Q: The target is the thiamine biosynthesis protein ThiS from a Candidatus Bathyarchaeota archaeon: MSKEERIQPVKIIIPKNEKSLRNLLKENNVLIQVKNGHRIVLMEGKSLTDLDQVIPLGKKIVVISFSVLGGG

The starting nanobody, numbered sequentially, is: QVQLVESGGGLVQPGGSLRLSCAASGSIFSSANHGWYRQAPGKQRELVAHIFSDGNTLYADSVKGRFTISRDNAKNTVYLQMNSLKPEDTAVYYCNEFSVTALLDDGVYVSIYISWGQGTQVTVSS

Computed backbone of the complex, before any changes:
Amino acid sequence: MSKEERIQPVKIIIPKNEKSLRNLLKENNVLIQVKNGHRIVLMEGKSLTDLDQVIPLGKKIVVISFSVLGGG
Amino acid sequence: QVQLVESGGGLVQPGGSLRLSCAASGSIFSSANHGWYRQAPGKQRELVAHIFSDGNTLYADSVKGRFTISRDNAKNTVYLQMNSLKPEDTAVYYCNEFSVTALLDDGVYVSIYISWGQGTQVTVSS
Repeated sequence: MSKEERIQPVKIIIPKNEKSLRNLLKENNVLIQVKNGHRIVLMEGKSLTDLDQVIPLGKKIVVISFSVLGGG
Repeated sequence: QVQLVESGGGLVQPGGSLRLSCAASGSIFSSANHGWYRQAPGKQRELVAHIFSDGNTLYADSVKGRFTISRDNAKNTVYLQMNSLKPEDTAVYYCNEFSVTALLDDGVYVSIYISWGQGTQVTVSS
């Protein structure tokens, strides 16, 4: 077992109108990667996992690439 | 050093249930995020479920309604309750611990720590 630090670029999404997380991710071509665990979604430092939650206008969504091939 | 040890795998008939455990040490368990992934022979490792430090969960579509991820912060242990098992659930199941530690360069990059366990075999066969 090993711990691995990774430095990765993020994708930043700022919605121009109020919409569901699902639609926001779909519009930005990352929905599949979030659903299969290759990306994770944060807002204000907290994970977002409910794809049907509504994201307010102007809130910064940070989508991070997440490698499943690390460690062990 | 974070160490993760999975247990609870085994052979089970279709329709059966198993509960996997993942005991963690060497970390601040309650502030980290955890997940279960699985890998069948010849396939890539795929997400089963995540549980985040704030308690939020995320499931792969193929397991929703059948699997439940949970954790016990007092025992530093993550669980995966697997019900209504199917042959396609056969795989080695891995737990992980991950944390997002920083946004770097004004949010252009992020630093992520990931640790993996060594896996436990689940076989669903009649």

A: Every structure and binding effect described here is computed rather than measured.

Q: Binder Y113, in CDR3, lies against target K3 and hydrogen-bonds to E5. What does Y113->W do?

A: Predicted binding is about the same, so tyrosine stays. Tryptophan loses the hydrogen bond but covers target K3, E4 and E5, suggesting that a broad ring is enough here.

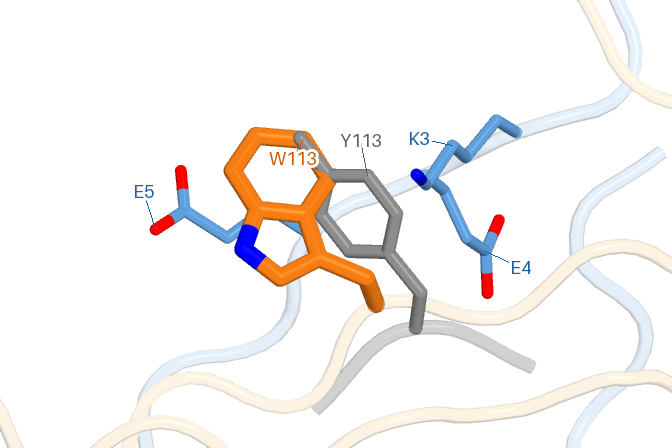
Y113->W beside target K3, E4 and E5, with the old side chain gray, the new one orange and the target blue. These views use one predicted model apiece and draw its polar contacts as dashes; the text counts only contacts that most of the models share.

Q: What about L58->I, N96->G, L104->W and I112->Q together? L58 grazes target V34 and T49, N96 grazes F66, and L104 meets I7. I112 pairs its backbone with target R6 and contacts I64 and F66.

A: The mutant is inferior by the score and is dropped. It has no reliable modelled placement. Polar glutamine may suit that hydrophobic patch poorly, but no mutation is isolated.

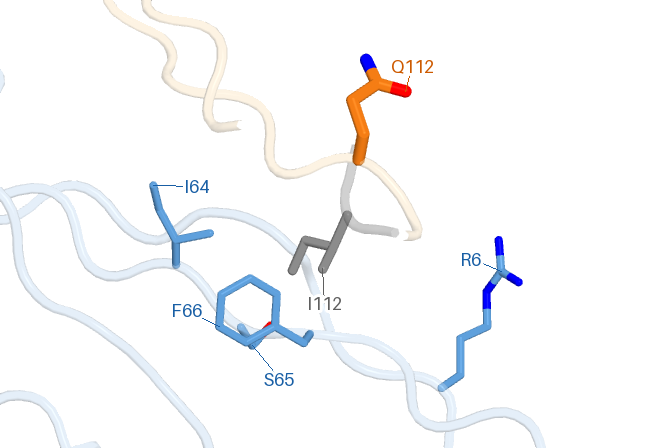
I112->Q with target R6, I64, S65 and F66.

Q: G107 in CDR3 brushes target V10 and I12. How does G107->D fare?

A: The modelled interaction is about as strong, and glycine stays. The binder shifts, gaining a backbone hydrogen bond from D107 to target K60 but losing the one from V108 to target V10. These may cancel out.

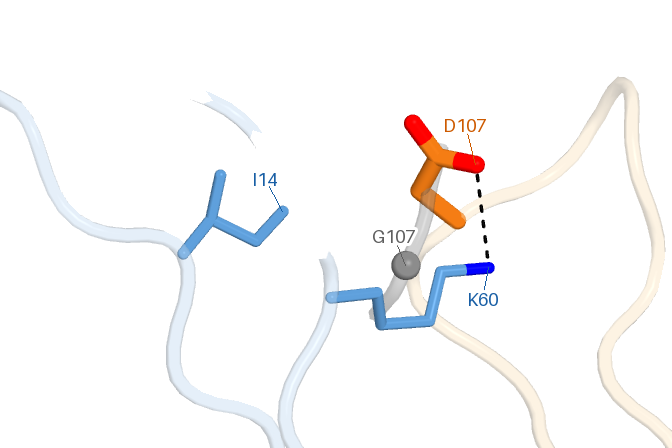
G107->D near target I14 and K60, with the old binder overlaid on the new pose.

Q: In CDR2, the backbone of T57 hydrogen-bonds to target T49. And T57->I?

A: It is predicted to strengthen binding and enters the working design. The backbone bond persists, and binder Q1 now touches target S2, but the contacts don't clearly explain the gain.

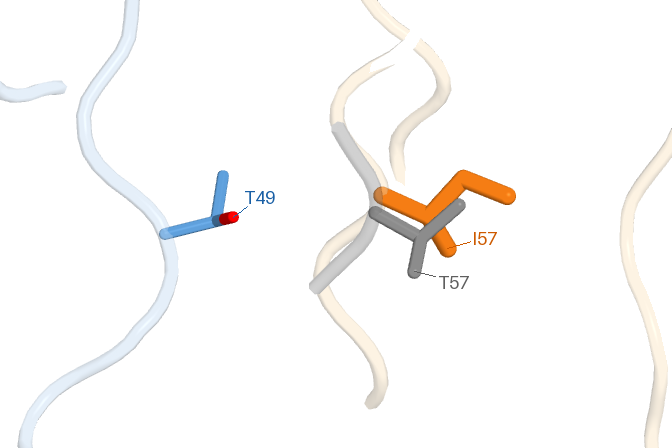
T57->I beside target T49.

Q: V100 in CDR3 now only just reaches target I40 and I64. What happens with V100->I?

A: Predicted binding is stronger, and the mutation is kept. Isoleucine settles against both residues, its extra carbon probably filling hydrophobic space, although binder Y37 loses a hydrogen bond to target G37.

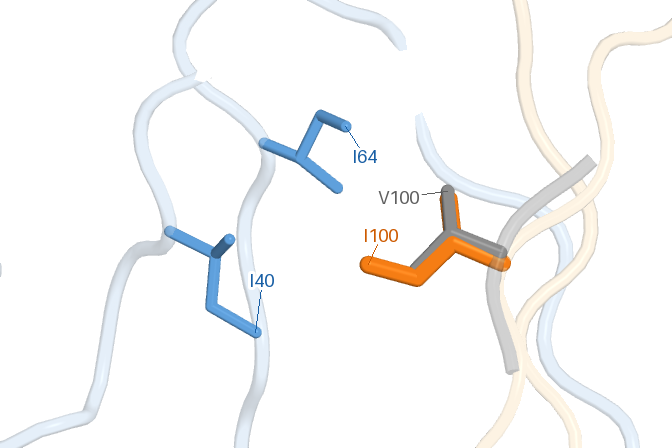
V100->I with target I40 and I64.

Q: Next come F52->D, N56->W, L103->H and I114->A. F52 rests on target I40, S47 and T49, N56 hydrogen-bonds to S47, and L103 touches I7. I114 contacts target F66 and pairs its backbone with E4.

A: Predicted binding is far weaker, so all are discarded. No dependable pose emerges. Stripping hydrophobic side chains from several sites could be responsible, though their effects can't be separated.

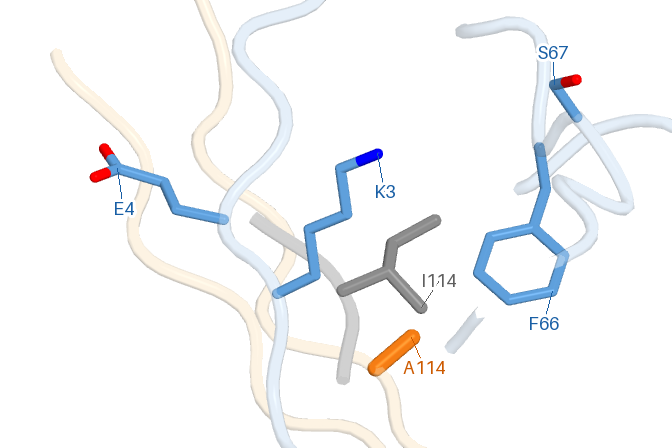
I114->A with target K3, E4, F66 and S67.

Q: S111 in CDR3 hydrogen-bonds to target E5. What follows from S111->G?

A: The modelled interaction gets weaker, and serine stays. Glycine only skims target R6 and I7. It gives up the hydrogen bond, and its flexibility may loosen the binder strand running alongside the target.

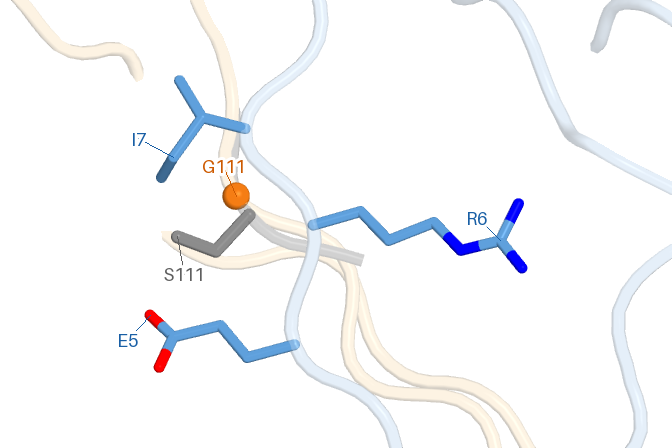
S111->G with target E5, R6 and I7.

Q: What about F52->I alone, at that CDR2 contact with target I40, S47 and T49?

A: This is predicted to destabilize the complex greatly and is rejected. Of those contacts, isoleucine keeps only S47. The binder shifts, and its D54 loses a hydrogen bond to the backbone of target S47. Hydrophobicity alone seems insufficient without the ring's reach and flat face.

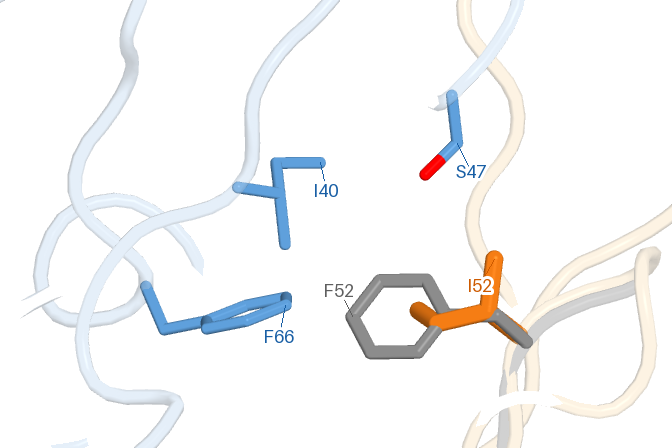
F52->I near target I40, S47 and F66, with the old binder overlaid on the new pose.

Q: A102 in CDR3 has no consistent target contact. Does A102->R matter?

A: The mutant is superior by the score and becomes the working design. Arginine finds no lasting partner either, so the contacts leave this result unexplained.

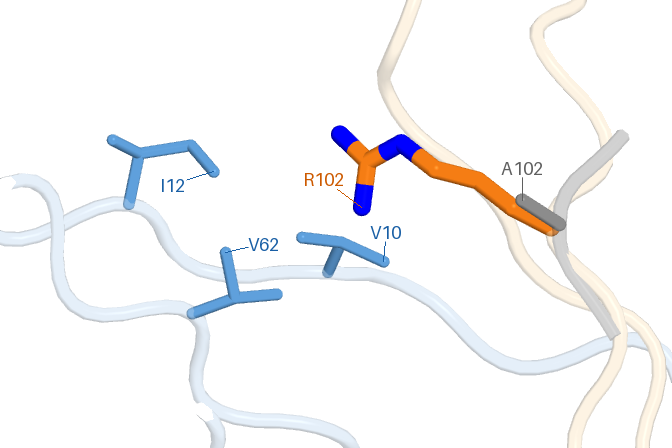
A102->R with target V10, I12 and V62.

Q: Now take V108->P, S111->K, Y113->F and I114->L in CDR3. V108 pairs its backbone with target V10, S111 hydrogen-bonds to E5, and Y113 lies on K3 and E5. I114 pairs with target E4 and touches R6 and F66.

A: Together they are predicted to stabilize the complex, and all are carried forward. P108 and L114 keep the backbone bonds, F113 rests on target E5, and K111 makes only light contact. Binder D106 gains a salt bridge to target K60. Proline may stiffen the loop, but no single mutation can take the credit.

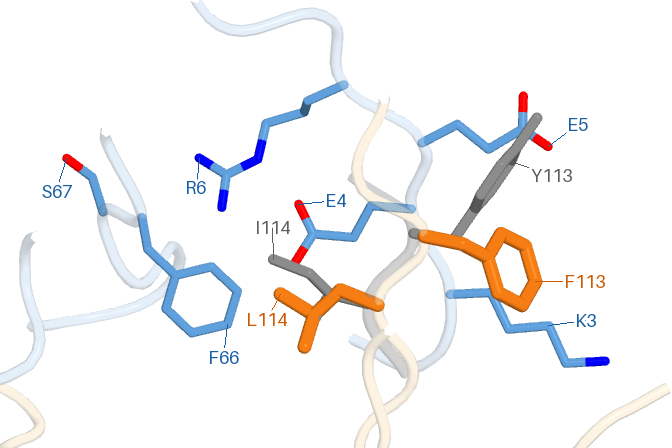
I114->L and Y113->F with target K3, E4, E5, R6, F66 and S67.

Q: What of F52->M, D54->Q, N56->R and R102->K? F52 covers target I40, S47 and T49, while D54 and N56 hydrogen-bond to S47. R102 sits near the similarly charged target K60.

A: The modelled interaction gets much weaker, and the set is dropped. M52 retains only target S47, R56 still bonds to that residue's backbone, and Q54 and K102 lack stable contacts. Losing the ring probably contributes, as with F52->I, and longer side chains may fit poorly around S47.

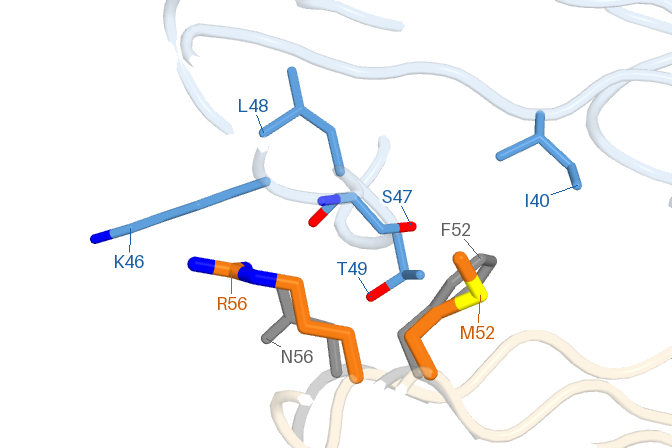
N56->R and F52->M with target I40, K46, S47, L48 and T49.

Q: K111 lightly touches target E5, R6 and I7. How does K111->L compare?

A: It is predicted to weaken binding sharply, so lysine stays. Leucine contacts target F66 in a shifted pose that loses the P108 backbone bond and the D106 salt bridge. A hydrophobic side chain here may pull the strand out of alignment, whereas polar serine and lysine are compatible with it.

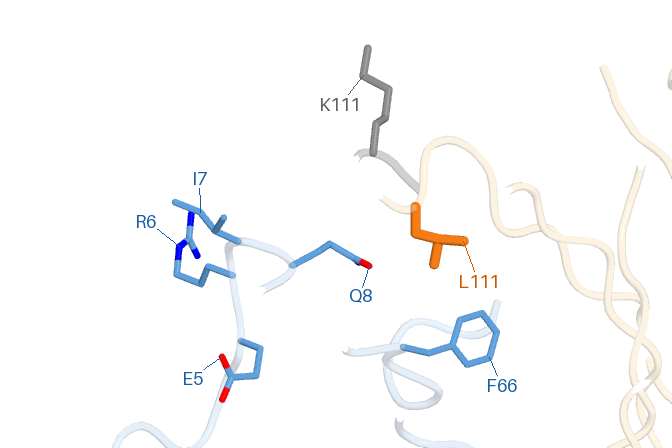
K111->L with target E5, R6, I7, Q8 and F66.

Q: F113 rests on target E5. What does F113->K give?

A: Predicted binding is much weaker, and phenylalanine stays. Lysine merely brushes target S2, K3 and E4, and the binder moves, losing framework contacts with target V68 and N36. A charge opposite to E5 apparently can't replace the ring.

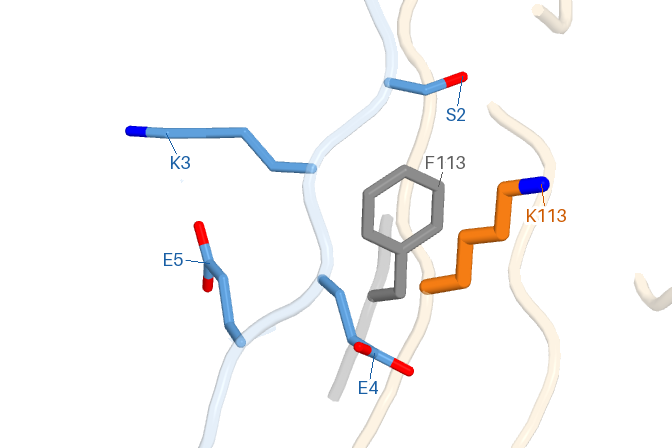
F113->K with target S2, K3, E4 and E5.

Q: L114 pairs its backbone with target E4. And L114->D?

A: The mutant is far inferior by the score and is set aside. Aspartate keeps that bond and even adds a salt bridge to target R6. Placing a charge near hydrophobic F66 and acidic E4 on the target may cost more than the bridge returns.

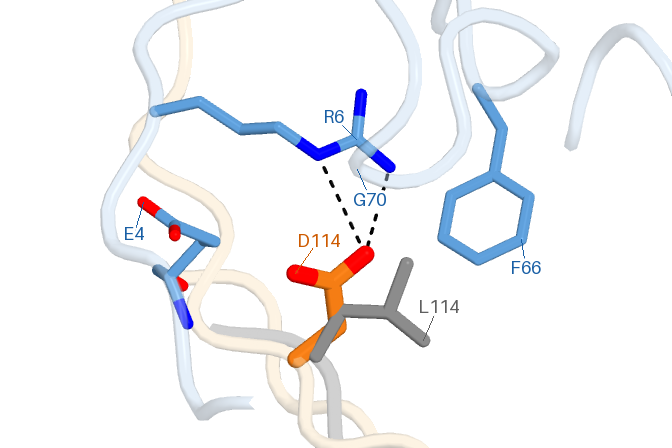
L114->D with target E4, R6, F66 and G70.

Q: S115, at the end of CDR3, grazes target S2 and K3. What does S115->T change?

A: Predicted binding is essentially unchanged, so serine remains. Threonine also skims target M1, but its contacts are probably too light to matter.

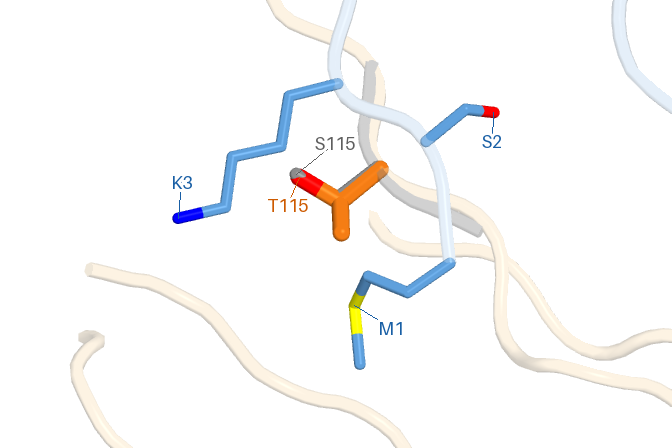
S115->T with target M1, S2 and K3.

Q: Back at F113, which lies against target E5, what does F113->R do?

A: It is predicted to destabilize the complex greatly and is discarded. Like lysine, arginine only grazes target S2, K3 and E4, and the shifted binder again loses its framework contacts with V68 and N36. This position seems to need an aromatic ring.

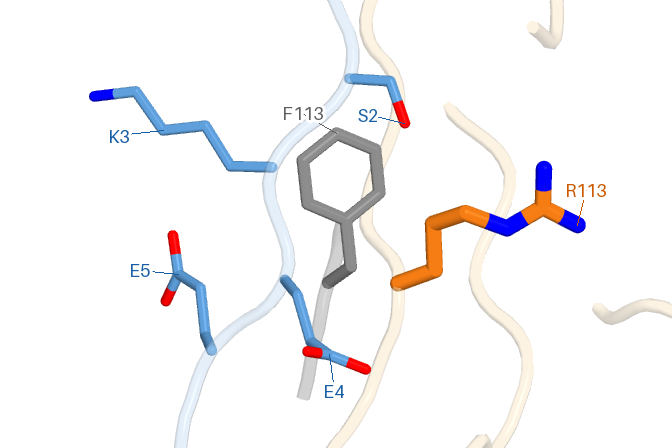
F113->R with target S2, K3, E4 and E5.

Q: D106 in CDR3 forms a salt bridge with target K60. What happens with D106->H?

A: The mutant is about level by the score, and aspartate stays. Histidine has no persistent partner, so the bridge may be worth little, or a new hydrogen bond from binder Q1 to target K3 may compensate.

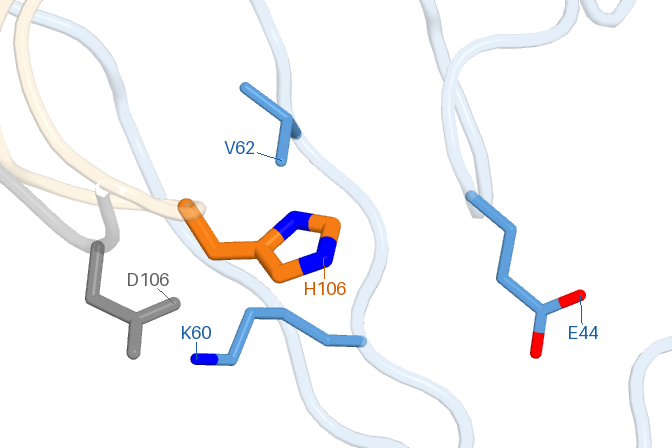
D106->H with target E44, K60 and V62.

Q: What about D54->N, I112->F, F113->Y and S115->T together? D54 hydrogen-bonds to target S47, and I112 pairs its backbone with R6 and contacts Q8 and F66. F113 rests on target E5, and S115 brushes S2 and K3.

A: The modelled interaction gets far weaker, and none is kept. N54 preserves the bonds to target S47, Y113 still rests on E5, and T115 meets K3. F112 keeps its backbone bond and target F66 but trades Q8 for R6, and binder V110 stops packing against Q8. Y113 and T115 were tolerated before, so suspicion falls on the bulk of F112 or the lost charge at 54, though neither is isolated.

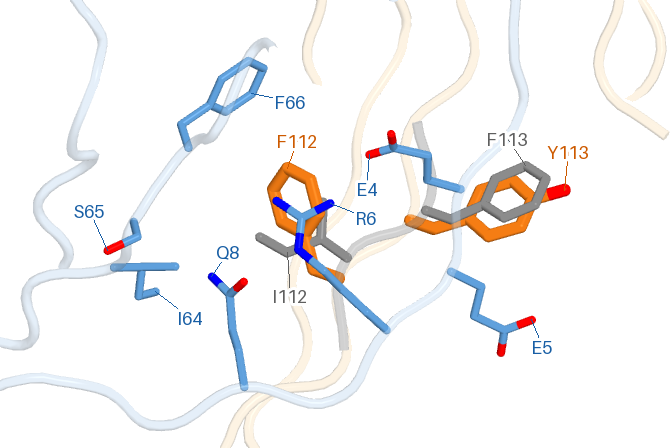
I112->F and F113->Y with target E4, E5, R6, Q8, I64, S65 and F66.

Q: Which design is best overall?

A: The working design carrying T57->I, V100->I, A102->R, V108->P, S111->K, Y113->F and I114->L. Its predicted binding is far stronger than the starting nanobody's, and its interface is modelled with confidence. Its sequence is: QVQLVESGGGLVQPGGSLRLSCAASGSIFSSANHGWYRQAPGKQRELVAHIFSDGNILYADSVKGRFTISRDNAKNTVYLQMNSLKPEDTAVYYCNEFSITRLLDDGPYVKIFLSWGQGTQVTVSS

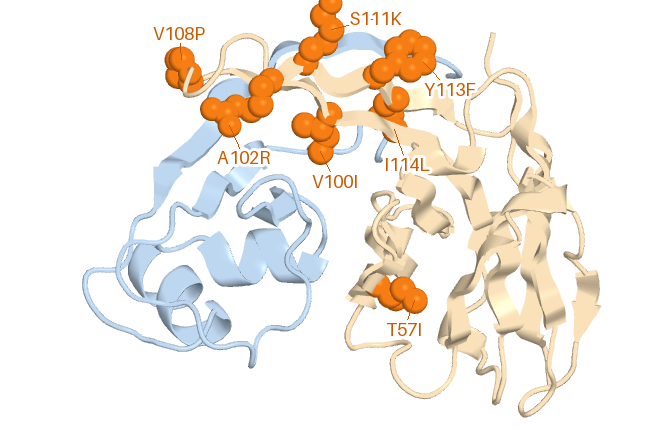
The whole final complex, with the target pale blue, the binder pale orange and the side chains that differ from the start as orange spheres.

Q: What does this target want from a binder?

A: The predictions favor a CDR3 that runs as a strand beside the target, with binder 108, 110, 112 and 114 pairing their backbones with V10, Q8, R6 and E4. They favor aliphatic side chains at binder 100, 110, 112 and 114, around the target's hydrophobic I40, I64 and F66, along with a polar residue at 111 and an aromatic ring at 113. In CDR2, they favor F52 across target I40, S47 and T49, short hydrogen-bonding side chains at 54 and 56 for S47, and isoleucine at 57. Binder 106, 107 and 115 look more tolerant.

They disfavor losing the ring at 52, glycine or leucine at 111, positive charge at 113 and aspartate at 114. Here a new salt bridge seems a poor trade for a well-fitting nonpolar side chain.